The target was ribonuclease 3 from Fokinia.

Target sequence: MKRNIEDILGYKFQNISLLQEALNHPSLNTTKWKKISTYQRLEFLGDAVIQLVLSHYVYTLTPQYSEGDLSLMMSNLVNGKVSARIAKDIHLGQYIAMSASEENDLGREKDSNLEDALEAVIGAIYLDGGLEEVRKVVQNLWKKMIDTESIHSLIKKNEKTELQEILQEMKIELPQYKCINIEKMDGEEVFIIEVSAGKWKCKGKGKSKREGERRAAKEMLNLIAKKKQGIDI

Starting binder sequence: GLTPEERKEASLEAIVEQAEALIEEIKEALEEADGEEYREVLEEAEALLREVRRVKAEKLDVDEGELWYRLWKIRKALRRAKYGAHR

Every structure and every effect on binding described here came from computational prediction, with nothing measured in a laboratory.

Round one tried D34→Y, W72→Y and H86→S, and the prediction flagged a large loss of affinity. The binder's loop residue D34 had hydrogen-bonded through backbone to the target's S208. W72, on the third helix, had rested against target E43, F44 and D47, and loop residue H86 against G68 and S71. The variant could not be placed reliably, so the culprit stayed unknown.

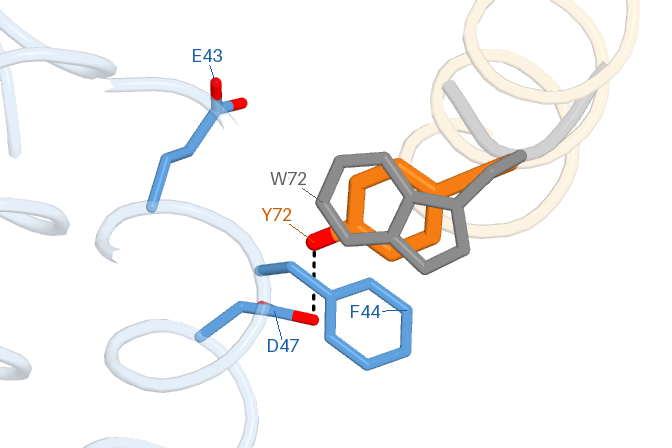
W72→Y beside target E43, F44 and D47, with the old side chain gray, the new one orange and target residues blue. In every panel, a dashed line is a polar contact in that particular model; the discussion ignores those that don't recur across predictions.

With E32→K, D63→Q and G84→H, the next variant looked in the model like a worse binder than the incumbent, still the starting design. E32, on the first helix, had formed a salt bridge with target K209 and a backbone hydrogen bond with R210. Lysine kept neither, plausibly repelled by those positive neighbours. H84 settled against target S75, and position 63 stayed clear of the interface.

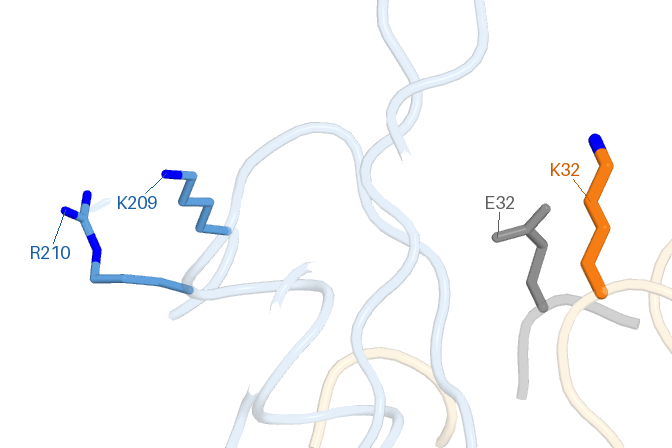
E32→K with target K209 and R210.

For E44→S, Y83→W and H86→G, there was reason to expect stronger binding, and this became the incumbent. On the third helix, Y83 had lain against target Q51, M74 and S75. Tryptophan gave up a hydrogen bond to Q51 but also reached S71 and V78 as the binder shifted. G86 shed the histidine's contacts, and S44 made none. The broader ring may have helped, though it was never tested alone.

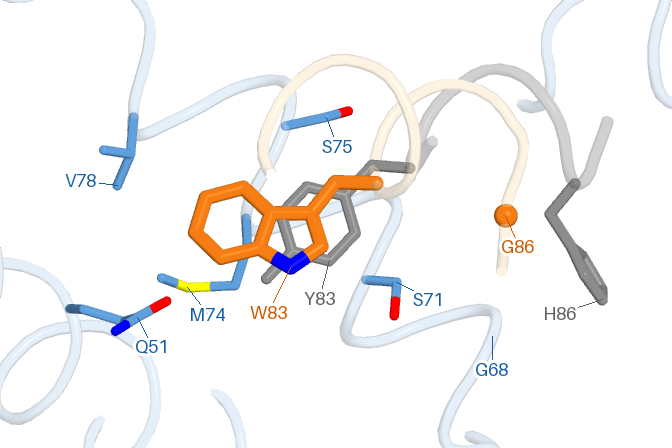
Y83→W and H86→G near target Q51, G68, S71, M74, S75 and V78, with the old binder laid onto the new pose.

Round four, D34→E and W72→F, raised a flag for a predicted drop in affinity. Position 34 merely traded a glancing contact with target K160 for one with S208. The binder moved, and F72 held target F44 and D47 but let go of E43. The binder's K76 gained a salt bridge to E115, while its R80 lost one to D47.

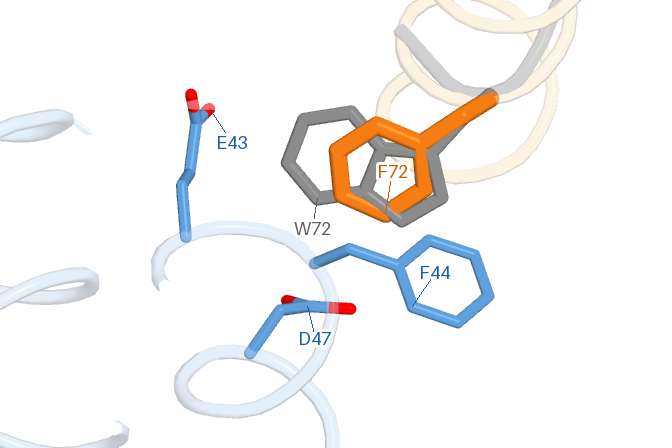
W72→F near target E43, F44 and D47, with the old binder laid onto the new pose.

The variant with W72→F and G84→A looked like a better binder by prediction, and it took over. This time F72 kept target E43, F44 and D47. The same salt bridges were gained and lost, and the binder's R80 also met target N79. A84, like the glycine, only brushed target L72, S75 and T161, though alanine may have steadied the helix. Since both rounds shared F72, the difference lay with the accompanying changes.

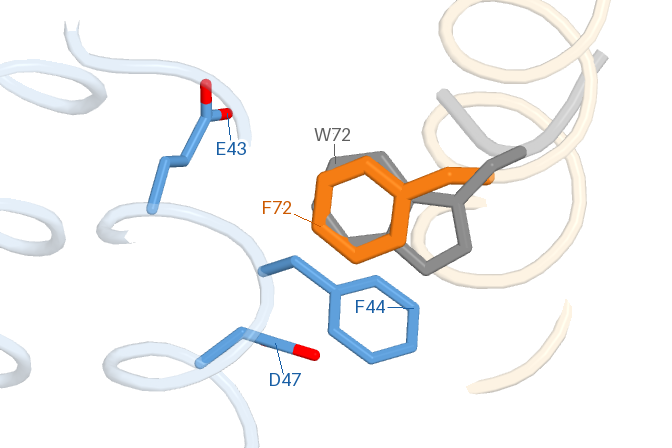
W72→F with target E43, F44 and D47.

A33→K, E36→R and F72→T together were expected to weaken binding greatly. The binder shifted, and threonine retained only target F44, suggesting it was too small to replace a ring. On the second helix, E36 had leaned on target R210, close to the like-charged E213; arginine ended up near another like charge, target K81. K33 lost a faint contact with Q164.

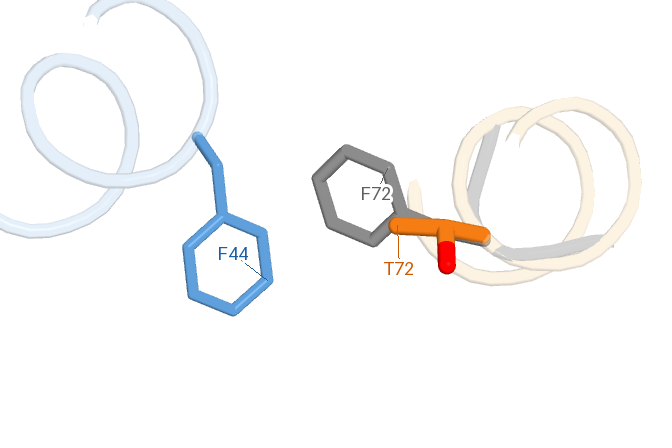
F72→T near target F44, with the old binder laid onto the new pose.

Round seven brought E40→D and G86→T, flagged as a large predicted loss. The binder's E40, on the second helix, had made a salt bridge with target R210. Aspartate kept the charge but lost the contact, perhaps for want of reach. T86 only grazed target S71 and L72, much as glycine had.

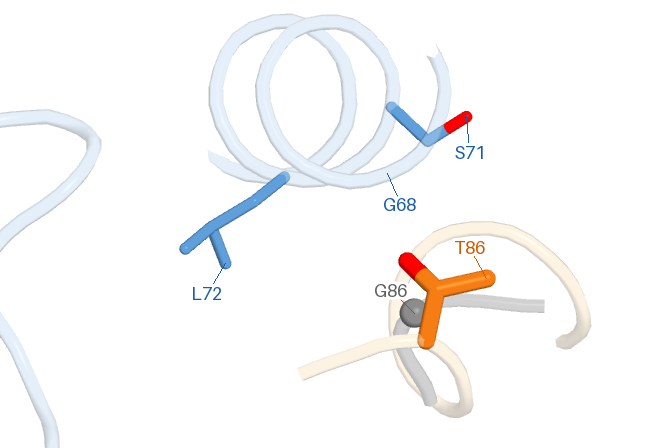
G86→T near target G68, S71 and L72, with the old binder laid onto the new pose.

With E66→V, R79→E and A84→M, all on the third helix, the modelled binder looked far worse than the incumbent. R79 had formed a salt bridge with target D47 and a hydrogen bond with Q51, so glutamate presumably brought repulsion. Positions 66 and 84 had touched the target only lightly, though methionine might have crowded it. No dependable arrangement emerged to check either idea.

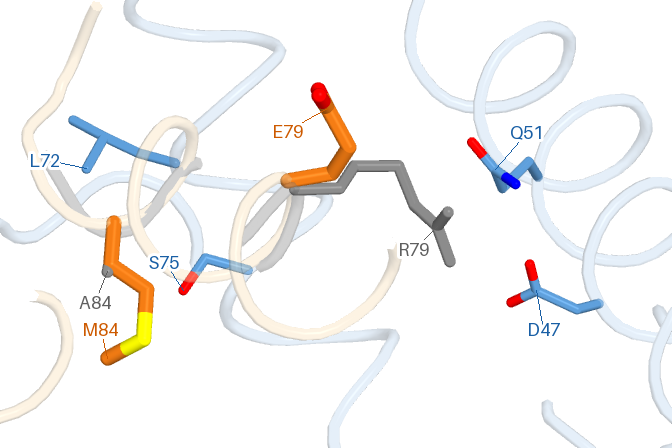
R79→E and A84→M near target D47, Q51, L72 and S75, with the variant laid onto the earlier design's pose.

E28→A, G35→N and G65→A gave reason to expect tighter binding, and all were carried forward. None of the old residues had held the target, and afterwards only N35, in a loop, brushed target Q164. The contacts did not explain the gain. Alanine at helical positions 28 and 65 may have supported the fold.

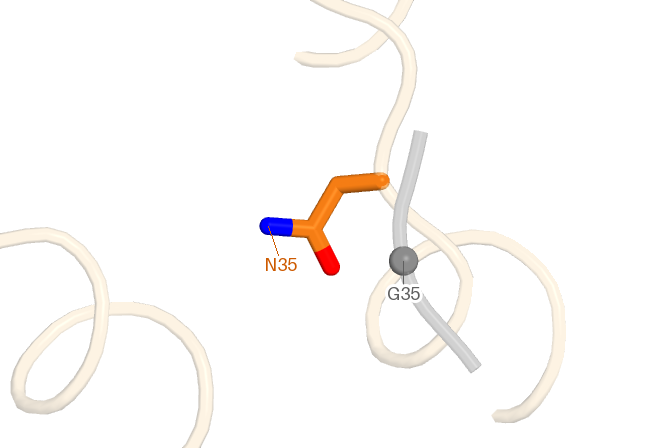
G35→N, with no target residue close enough to be drawn.

In round ten, E40→M, Y69→F and K73→R drew a flag for a steep fall in predicted affinity. M40 lost the salt bridge to target R210. On the third helix, F69 still lay against target Q40 and E43 but lacked the hydroxyl that had bonded to E43. R73 preserved the lysine's salt bridges to E43 and D116, yet the binder's F72 and K76 both lost hold of E43. The missing polar contacts seemed the likelier cause.

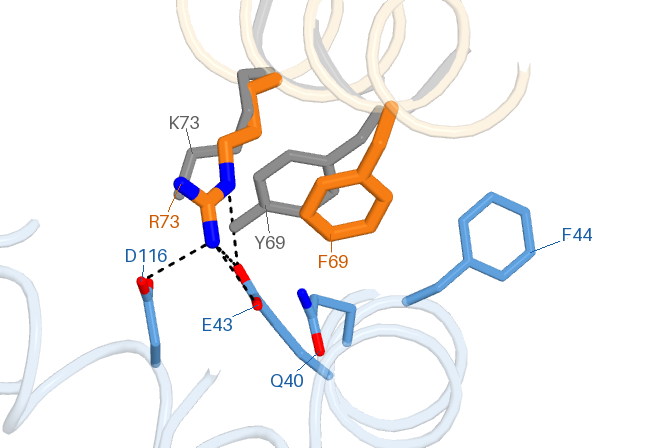
Y69→F and K73→R with target Q40, E43, F44 and D116.

The D34→H, Y69→T and G86→H variant came out of the calculation looking like a much poorer binder. D34 had by now been making a backbone hydrogen bond to target Q164, Y69 had engaged Q40 and E43, and G86 had skimmed G68, S71 and L72. The model found no trustworthy placement, leaving the changes inseparable.

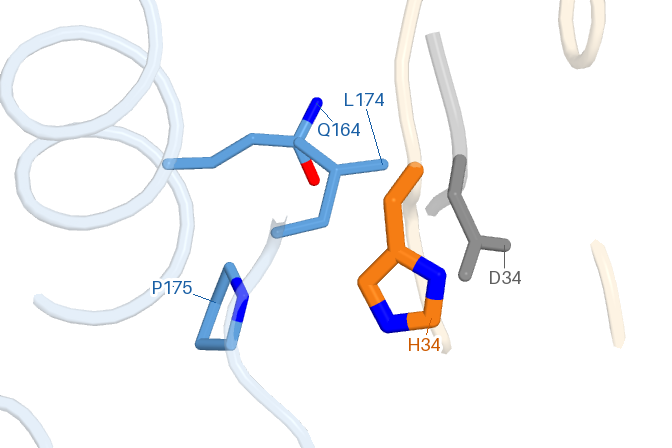
D34→H near target Q164, L174 and P175, with the variant laid onto the earlier design's pose.

Y69→T with R87→S was expected to make binding far weaker. Threonine lost the tyrosine's hold on target Q40 and E43 altogether. At the binder's tail, R87 had made a backbone hydrogen bond to target S71, whereas serine only grazed E67 and S71. The binder shifted, and its K76 again parted from E43, hinting that the tyrosine helped seat the helix.

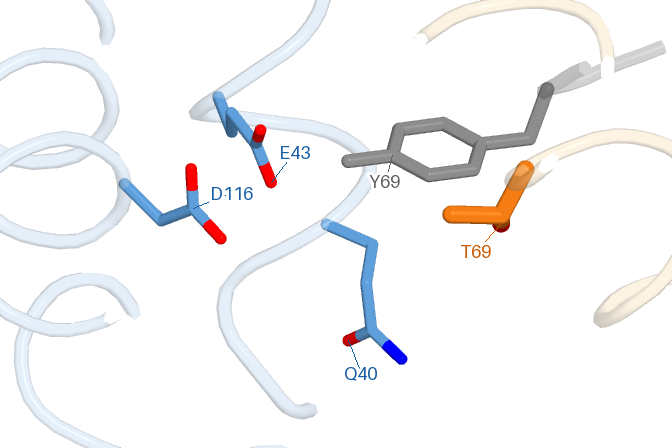
Y69→T with target Q40, E43 and D116.

Round thirteen combined K73→H, R80→K and G86→V, and the flag was for a major predicted loss. K73 had paired with target E43 and D116, and R80, further along the same helix, with E115 and E119. Histidine is mostly neutral, lysine lacks arginine's broad hydrogen-bonding head, and valine added bulk near the target. Any of these could have mattered, as the complex could not be modelled with confidence.

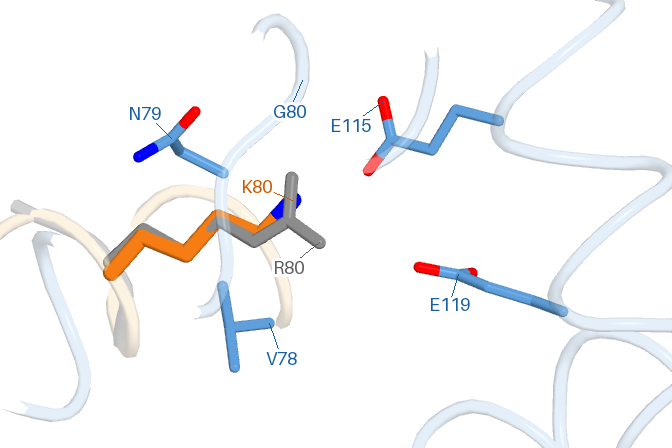
R80→K near target V78, N79, G80, E115 and E119, with the variant laid onto the earlier design's pose.

At the same positions, K73→W, R80→Q and G86→L also looked far worse than the incumbent for predicted binding. Again there was no reliable structure. Both positive charges facing that acidic patch were gone, a plausible cause, although leucine at 86 could have contributed.

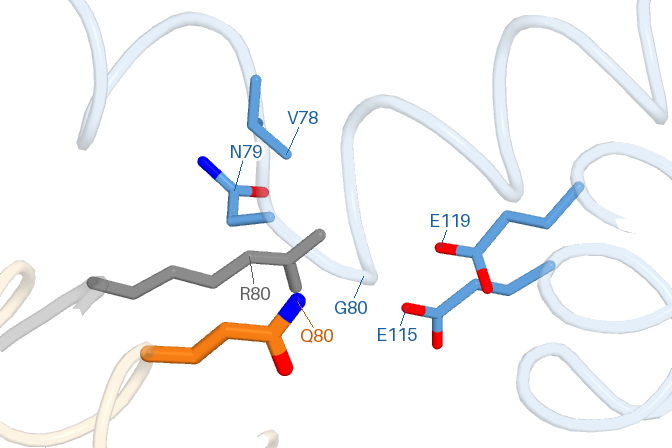
R80→Q with target V78, N79, G80, E115 and E119.

For E37→Y, K76→E and G86→Q, there was reason to expect much weaker binding. The binder's E37, on the second helix, had paired with target R210. K76 had bridged to target E43, E115 and E119 while resting on D47, so glutamate there would face its own charge all around. That remained an inference, since the variant found no convincing position.

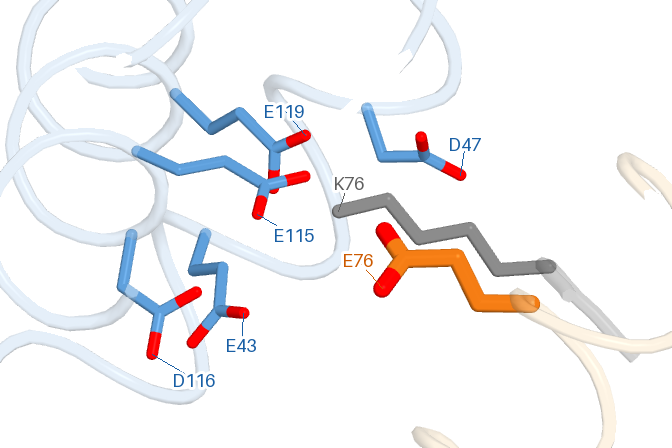
K76→E with target E43, D47, E115, D116 and E119.

The best design overall was thus the incumbent from round nine, predicted to bind far better than the start, with a confidently modelled interface. It carried E28→A, G35→N, E44→S, G65→A, W72→F, Y83→W, G84→A and H86→G.

Final binder sequence: GLTPEERKEASLEAIVEQAEALIEEIKAALEEADNEEYREVLESAEALLREVRRVKAEKLDVDEAELWYRLFKIRKALRRAKWAAGR

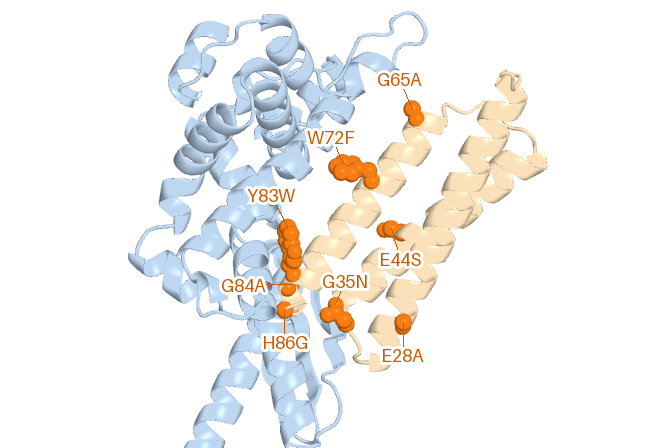
The whole final complex, with the target pale blue, the binder pale orange and side chains that differ from the start as orange spheres.

So what did this target want? The predictions favored a helix presenting positive side chains, K73, K76, R79 and R80, to the target's acidic E43, D47, E115, D116 and E119. They favored aromatic rings along that helix: tyrosine at 69, with its hydroxyl on target E43; phenylalanine at 72, against F44; and tryptophan at 83, spread from Q51 to V78. Binder glutamates at 37 and 40 answered target R210, while D34 and R87 added backbone hydrogen bonds to Q164 and S71. Small residues at 84 and 86 went with the better designs.

The predictions argued against reversing or removing the helix's positive charges, replacing the rings at 69 or 72 with threonine, and shortening or neutralizing E40. Because every round combined changes, these preferences remained inferences from the pattern of results.